# Minibinder replacements against an Actinomycetes cytidine deaminase

The target is cytidine deaminase from Actinomycetes.

Target sequence: MTQVPDSVDWELLRGEAVAVCARAYVPYSRFPVGVAALTTRGRILTGCNVENAAYGVVLCAECGLVSSLYGTGESRGDGPVLDHEAERELLVALSCVDGNGTPITPCGRCRQLLFEHASPDMLIEMDGGPPLPLTDLLPHAFGAPNLGAVATAAATLKGDS

Starting binder: SKLKKRIGREMLAPLYPRKRIPYEFLLQNEGNDDVAAEKAMAQTMYDETSAMIAEVKRIYLGQ

The predicted pose of the binder on its target:
């Protein structure tokens, strides 16, 4: 008898991210990104990047996902979703993939975007390692307290400075 | 071999939505005994679709 509630089905999230990645609009970069996330209300949301010829208005995959968190939510109870007395739906787990289906780390802007809507223990799927908390990937005033892939990559790029 | 992997990925794509639906139902109804029969059916769907995904991966993707 298998219980579902205590574990994230990362294979499913990654599969959903891969599927939506194929729907990305990326005629300029040819670099599609797909994301899938599980929420505190037990639903899966997806998003893919949408480019634009006008630079500066590109939508990352996470933007569409976060918009769907509210736009497809059950905001139509007796009170508005933004009612400060209503429990807000939050993100608990996310998989982000490139066009090859390989997990990639959300970009810095999108990490901040996700943070506003994340549960405290929100996990991000990593390539080749265990999922990491979003807080490990977001600077701690944006620094790198997590010494994970982001902090290590920054130190490597600076060399031995 | 590349054709085989492409076929496998095409077979997997519709299986993930079939797995997602029961997964979401079970999560949304955790602790809700009013829908026990529906939860049992969702569990069966989830398990069967999981097995199909694993089999496609094994046969077509070498996993």
């Amino acid at each position: 008898m298998t219980q579902v509630p205590d574990s994230v089905d990362w294979e499913l999230l990654r599969g959903e991210a891969v599927a939506v990645c194929a729907r990305a609009y990326v005629p300029y970069s040819r670099f599609p990104v797909g994301v899938a996330a599980l929420t505190t209300r037990g639903r899966i949301l997806t998003g893919c990047n949408v480019e634009n010829a006008a630079y500066g208005v590109v939508l990352c995959a996470e933007c569409g996902l976060v918009s769907s968190l509210y736009g497809t939510g059950e905001s139509r109870g007796d009170g508005p979703v933004l009612d400060h007395e209503a429990e807000r739906e939050l993100l608990v787990a996310l998989s982000c993939v490139d066009g090859n289906g390989t997990p990639i780390t959300p970009c810095g802007r999108c990490r901040q975007l996700l943070f506003e809507h994340a549960s405290p223990d929100m996990l991000i799927e990593m390539d080749g390692g265990p999922p990491l908390p979003l807080t490990d990937l977001l600077p701690h005033a944006f620094g790198a307290p997590n010494l994970g892939a982001v902090a290590t990559a920054a130190a490597t790029l600076k060399g031995d400075s | 071999s590349k054709l085989k992997k492409r076929i496998g990925r095409e077979m997997l794509a519709p299986l993930y939505p079939r797995k997602r639906i029961p997964y979401e139902f079970l999560l949304q109804n955790e602790g809700n005994d009013d829908v026990a029969a529906e939860k049992a059916m969702a569990q069966t769907m989830y398990d069967e679709t999981s097995a199909m995904i694993a089999e496609v991966k094994r046969i077509y993707l070498g996993q």

All structures and changes in binding described here come from computation, not from measurement.

## The latter part of binder helix 1

The mutant combining E24→Y and L26→V is predicted to bind far worse than the starting design, which remains the working design. Binder E24 lies against target R43 and I44 and hydrogen-bonds to the I44 backbone, while binder L26 touches target V4. The mutant has no reliable modelled pose, so any cause is an inference: tyrosine may crowd the target strand, and valine has less reach.

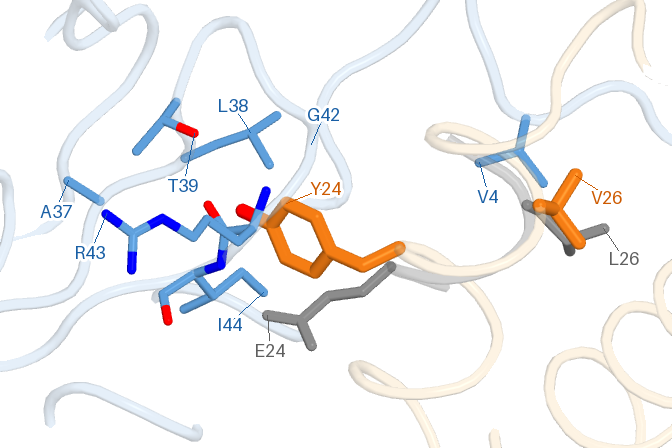
E24→Y and L26→V overlaid on the earlier pose near target V4, R43 and I44, with old side chains gray, new ones orange and target residues blue. Throughout, dashed lines are the polar contacts of just the one model drawn; the discussion ignores those that don't recur across predictions.

Y23→R with E24→Q is also expected to weaken binding greatly. Binder Y23 rests on target D9, L12 and I44 and hydrogen-bonds to the backbone of S7 and D9. A flexible, charged arginine may be a poor substitute for that ring, although the loss of charge at position 24 could also contribute. No dependable pose emerges.

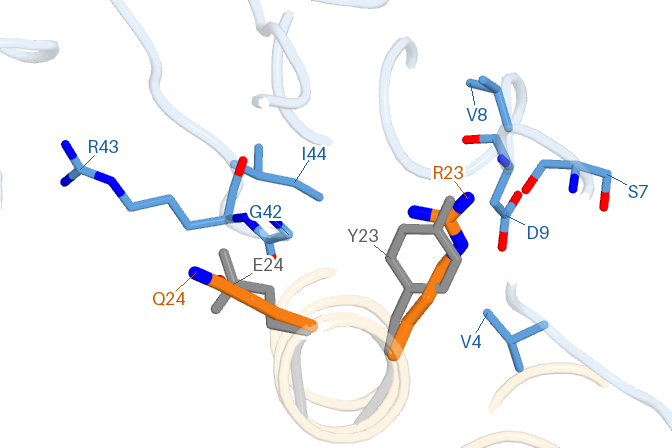
Y23→R and E24→Q overlaid on the earlier pose, with target S7, D9, R43 and I44.

## Binder position 16 and the target helix

Y16→F, E30→R and A36→L together are computed to be highly unfavorable. Binder Y16 covers target E11, L12 and G15, the binder's loop residue E30 sits near the like-charged target D6, and A36 in helix 2 has no lasting target contact. Reversing the charge at position 30 might seem helpful, but the complex cannot be modelled with confidence, and the old contacts do not explain the loss.

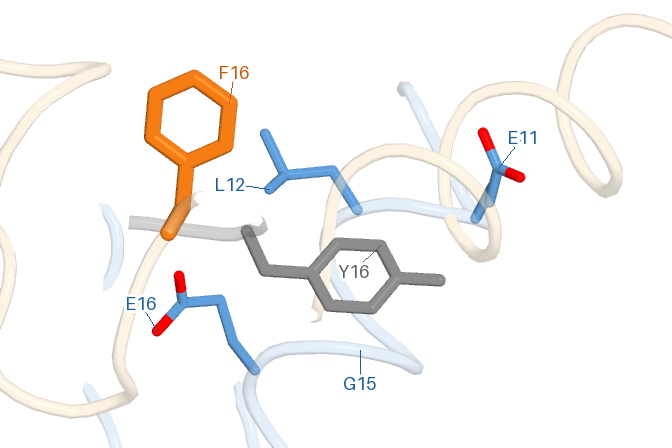
Y16→F overlaid on the earlier pose beside target E11, L12, G15 and E16.

Pairing Y16→F with P17→G is predicted to strengthen binding, and this mutant becomes the working design. Binder F16 covers the same target residues as the tyrosine, so the hydroxyl appears dispensable. Whereas P17 only grazes target E16, G17 hydrogen-bonds to it through the backbone, plausibly because glycine has the amide hydrogen that proline lacks.

Nearby, binder R20 gives up its contact with target L12 and gains a hydrogen bond to the I44 backbone, and binder E30 is no longer close to target D6. The gain cannot be assigned to either replacement alone.

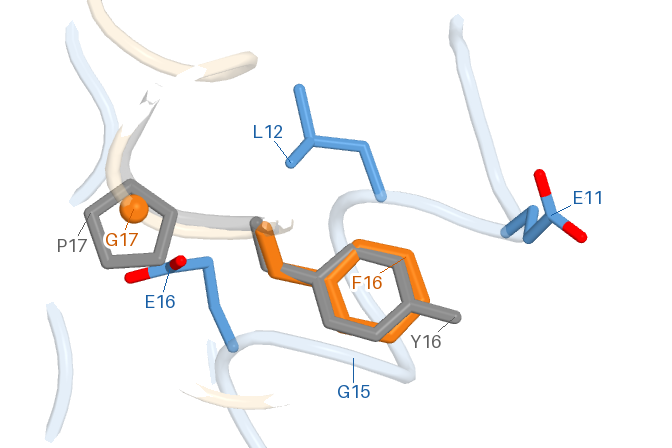
Y16→F and P17→G with target E11, L12, G15 and E16.

## The patch around target L12 and I44

With G17→R and Y23→K, the design is expected to be a much weaker binder and has no well-defined pose. Arginine adds bulk where the binder backbone meets target E16, and lysine removes the ring lying over target L12 and I44. The acidic target residues nearby do not appear to be enough to make these positive charges useful.

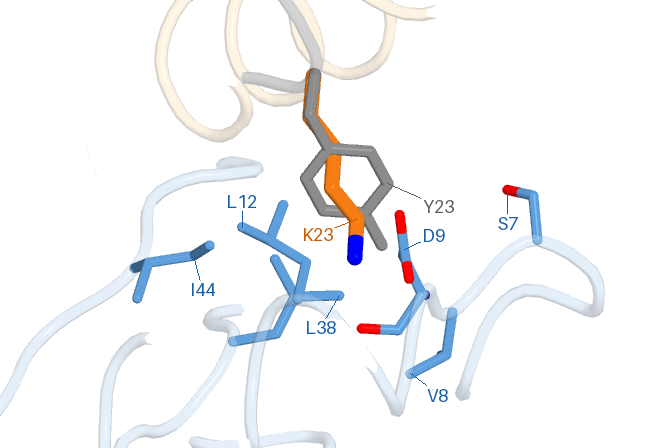
Y23→K overlaid on the earlier pose among target S7, D9, L12 and I44.

The combination R20→M, Y23→F and L27→Q is predicted to weaken binding sharply, and its placement is uncertain. Methionine cannot reproduce the salt bridge from binder R20 to target E16, and phenylalanine lacks the hydroxyl that Y23 offers the target backbone. Glutamine puts a polar group where binder L27 meets target L38 and G42. Any of these changes could account for the loss.

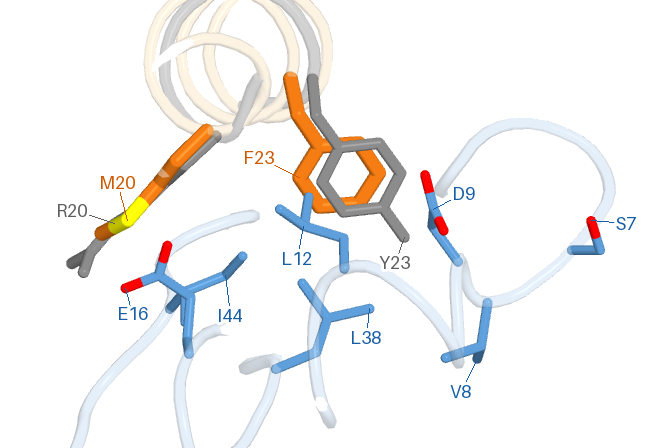
Y23→F and R20→M with target S7, D9, L12, E16 and I44.

A mutant carrying F16→M, R20→Q and L27→F is computed to bind far worse. Binder M16 keeps target L12 and G15 but loses E11. Binder Q20 touches target L12 and I44, without the salt bridge to E16 or the hydrogen bond to the I44 backbone.

The larger F27 reaches target Q3 and R41 as well as L38 and G42, and binder Y46 now rests against target D9. However, binder Q28 loses both its packing and its hydrogen bond at target G42. The added contact seemingly does not make up for the lost polar interactions.

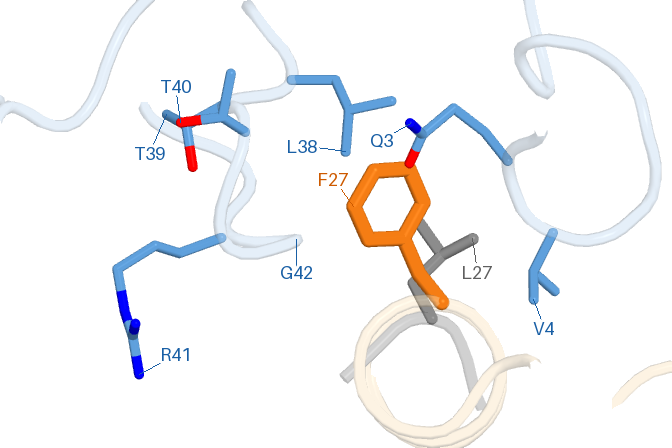
L27→F with target Q3, L38, R41 and G42.

## Binder helix 2 beside target D9 and E11

Y46→N with I53→L is computed to be strongly unfavorable. Binder Y46 hydrogen-bonds to target D9, while binder I53 only brushes target E11. Asparagine can also donate a hydrogen bond but may be too short to span the gap, a possibility that cannot be checked without a trustworthy pose.

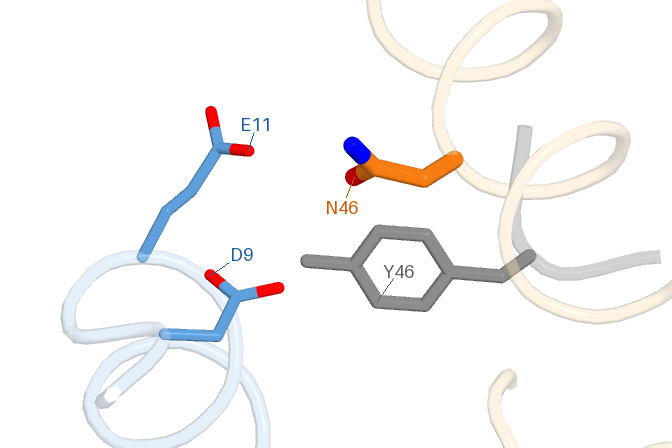
Y46→N overlaid on the earlier pose near target D9 and E11.

## Along the contact face of binder helix 1

Introducing F16→P, K19→E and L27→F gives a design predicted to bind much worse, with no settled position on the target. Binder K19 forms salt bridges with target D9 and E11, so a glutamate there would be expected to turn attraction into repulsion. Proline also removes the ring at position 16 and may distort the helix, while F27 adds bulk beside target G42.

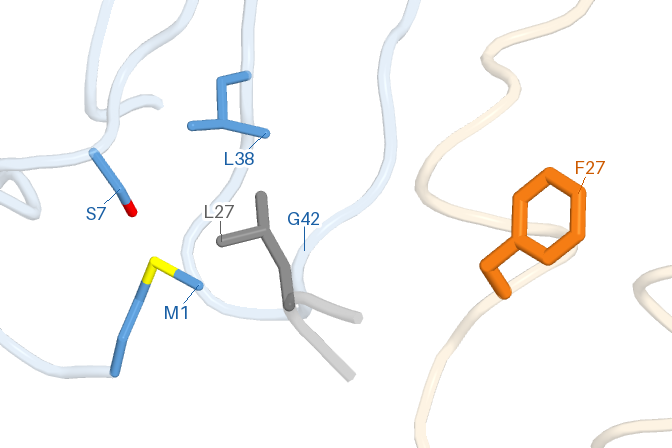
L27→F overlaid on the earlier pose near target L38 and G42.

F16→Y, R20→D and L27→K are together expected to weaken binding severely. Aspartate places a negative charge where binder R20 pairs with target E16, and lysine brings a charge to the nonpolar contact with target L38. These seem likelier causes than restoring the starting tyrosine, although the mutant yields no reliable complex to inspect.

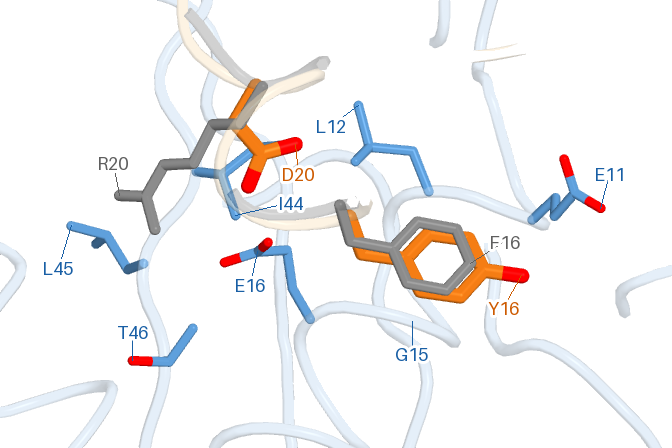
R20→D and F16→Y overlaid on the earlier pose, with target E11, L12, G15, E16 and I44.

The L27→G and I53→L mutant is expected to be a far weaker binder, and its pose is unresolved. Glycine removes the whole side chain that meets target L38 and G42 and may loosen binder helix 1. The replacement at position 53, which hardly reaches target E11, looks milder but is not tested alone.

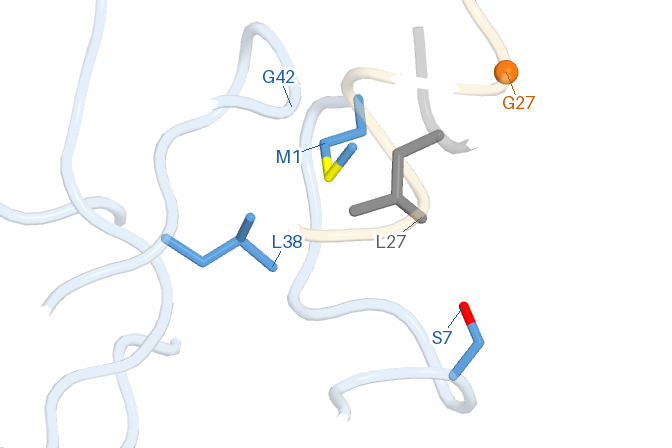
L27→G overlaid on the earlier pose beside target L38 and G42.

A large loss in binding is predicted for R20→F with Q28→N. Phenylalanine might still lie against target I44, but it can supply neither the charge nor the hydrogen bonding of binder R20. Asparagine keeps the amide of binder Q28 on a shorter side chain, which may fall short of the target G42 backbone. The modelled placement is too uncertain to tell.

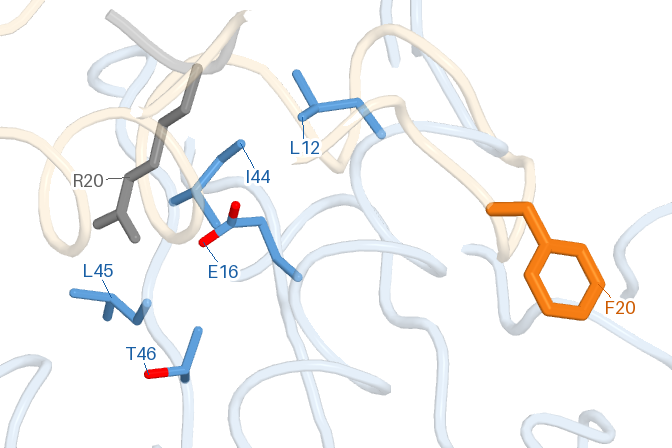
R20→F overlaid on the earlier pose near target L12, E16 and I44.

R20→Y, Y23→L and L27→F likewise produce a mutant predicted to bind far worse, without a credible pose. These side chains could all cover nonpolar surface, yet tyrosine cannot form a salt bridge with target E16 and leucine has no hydroxyl for the target backbone. The result suggests that hydrophobic bulk alone does not satisfy this patch.

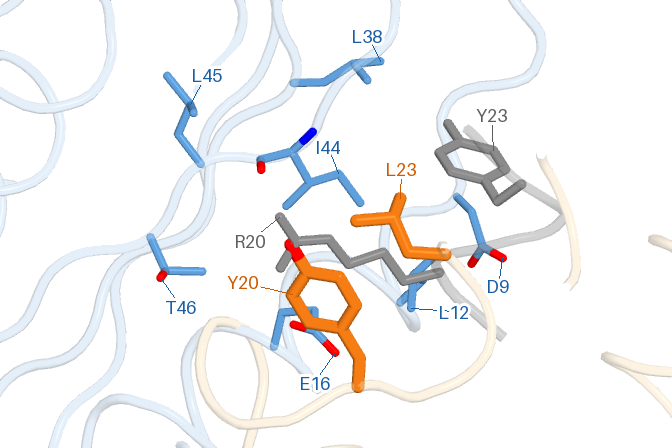
Y23→L and R20→Y overlaid on the earlier pose, with target D9, L12, E16, L38 and I44.

Combining F16→Y, K19→M and R20→Q is computed to be very unfavorable. Methionine and glutamine preserve much of the length of binder K19 and R20, but remove the positive charges facing target D9, E11 and E16. No convincing complex forms in the prediction, consistent with a need for charge as well as shape here.

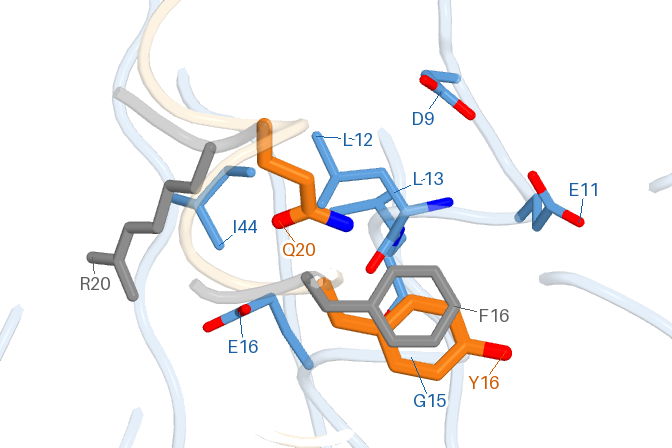
R20→Q and F16→Y overlaid on the earlier pose near target E11, L12, G15, E16 and I44.

## Contacts shared between the binder helices

The mutant with F16→M, Q28→N and K57→E is predicted to bind much worse and cannot be placed reliably. Binder K57, in helix 2, forms a salt bridge with target E11 but also lies near target R14. Glutamate could suit R14 while repelling E11. That trade accompanies loss of the ring at position 16 and a shorter reach toward target G42, so its own effect is unknown.

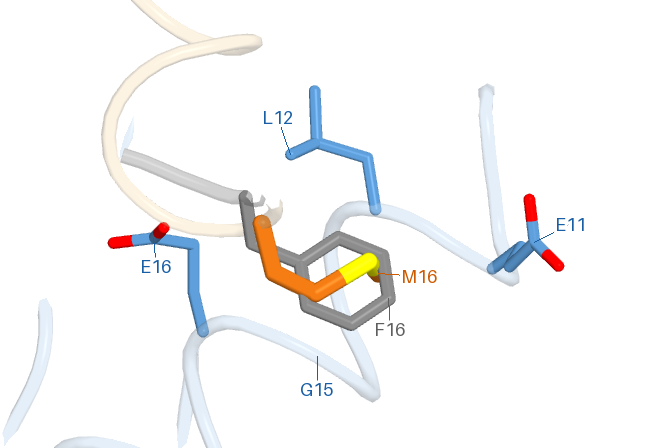
F16→M overlaid on the earlier pose beside target E11, L12, G15 and E16.

A13→V, Y46→R and K57→I are expected to make a much weaker binder. Binder A13 only skims target A19. Arginine at position 46 could in principle pair with target D9, but no dependable pose supports this, and isoleucine at position 57 cannot keep the salt bridge to target E11.

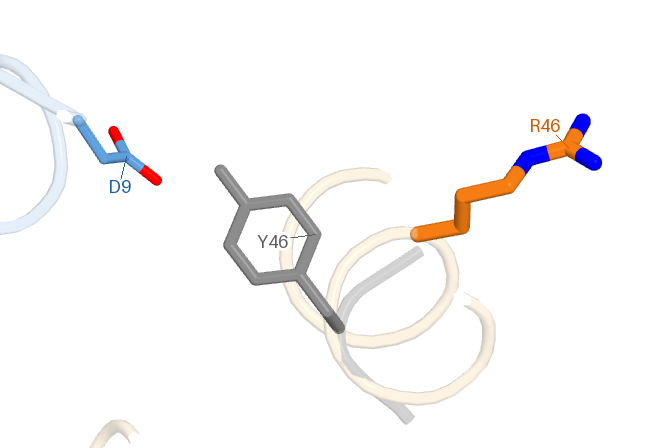
Y46→R overlaid on the earlier pose near target D9.

For A13→R, F16→V and K57→G, the prediction is again a steep weakening of binding. Neither R13 nor G57 of the binder holds a target contact, so the salt bridge from position 57 is gone. The smaller V16 touches target L12, G15 and E16 but no longer E11. Binder G17 also loses its hydrogen bond to target E16, and binder K19 leaves target L12, suggesting that the helix sits less snugly.

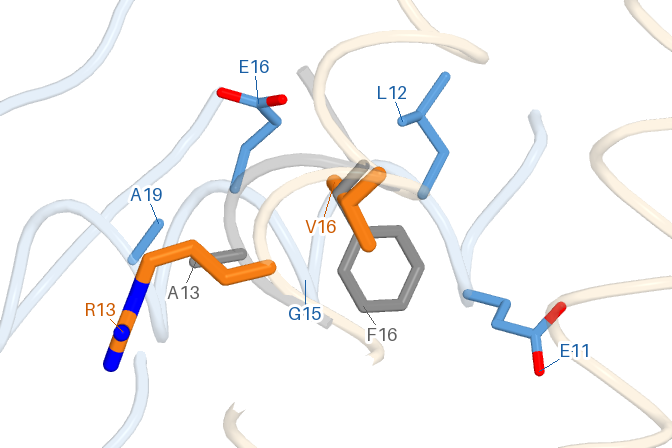
F16→V and A13→R with target E11, L12, G15, E16 and A19.

R20→H with Y46→F is computed to be far less favorable than the working design and gives no clear pose. Histidine is shorter than arginine and mostly uncharged at neutral pH, so it is probably a poor partner for target E16. Phenylalanine keeps the ring of binder Y46 but lacks the hydroxyl that bonds to target D9.

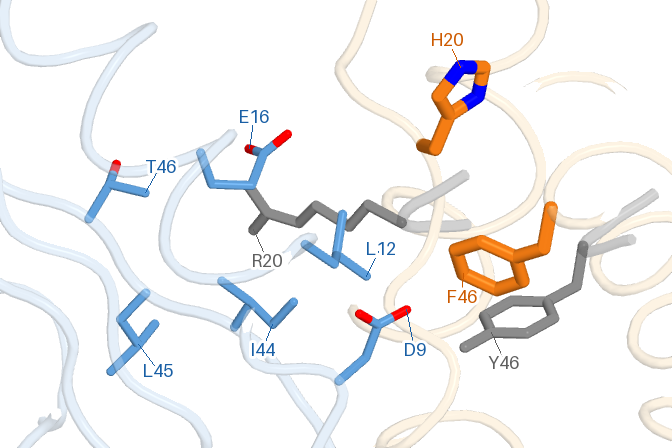
R20→H and Y46→F overlaid on the earlier pose, with target D9, L12, E16 and I44.

## Binder positions away from the contact face

The mutant carrying P14→E, P22→A and A40→E is predicted to bind better and becomes the working design. None of these binder positions has a persistent target contact before or after replacement, so the contacts do not explain the gain. Removing prolines from helix 1 may steady its binding conformation, but this is an inference, and E40 in helix 2 may also contribute.

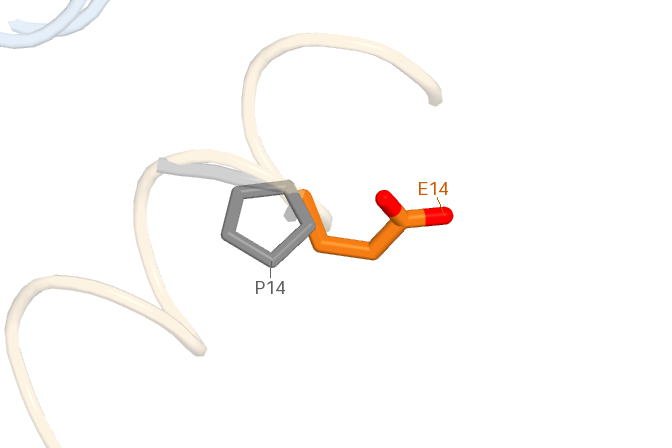
P14→E, with no target residue close enough to be drawn.

## What the target favors

The best design carries P14→E, Y16→F, P17→G, P22→A and A40→E. It has a confidently modelled interface and is predicted to bind far better than the starting design.

Final binder: SKLKKRIGREMLAELFGRKRIAYEFLLQNEGNDDVAAEKEMAQTMYDETSAMIAEVKRIYLGQ

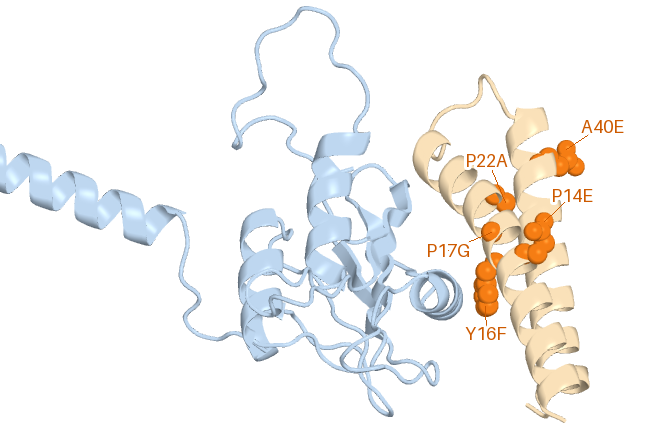
The whole final complex, with the target pale blue, the binder pale orange and side chains that differ from the start as orange spheres.

Because every mutant combines replacements, the preferences at individual positions are inferred. The predictions favor positive binder side chains facing the acidic target residues: K19 against D9 and E11, R20 against E16, and K57 against E11. They favor an aromatic ring at binder position 16 over target E11, L12 and G15, and leucine at position 27 against target L38 and G42.

Hydrogen bonds complete the modelled interface. Binder Y23 lies over target L12 and I44 while bonding to the D9 backbone, and binder Y46 also bonds to target D9. Binder R20 and E24 engage the backbone of target I44, and binder Q28 that of target G42. Glycine at binder position 17 offers its own backbone to target E16.

The predictions disfavor combinations that neutralize or reverse those positive charges, strip the hydroxyl from Y23 or Y46, shorten Q28, or alter the size or polarity of L27. They favor keeping these contacts intact, and both sets of replacements carried forward remove proline from binder helix 1.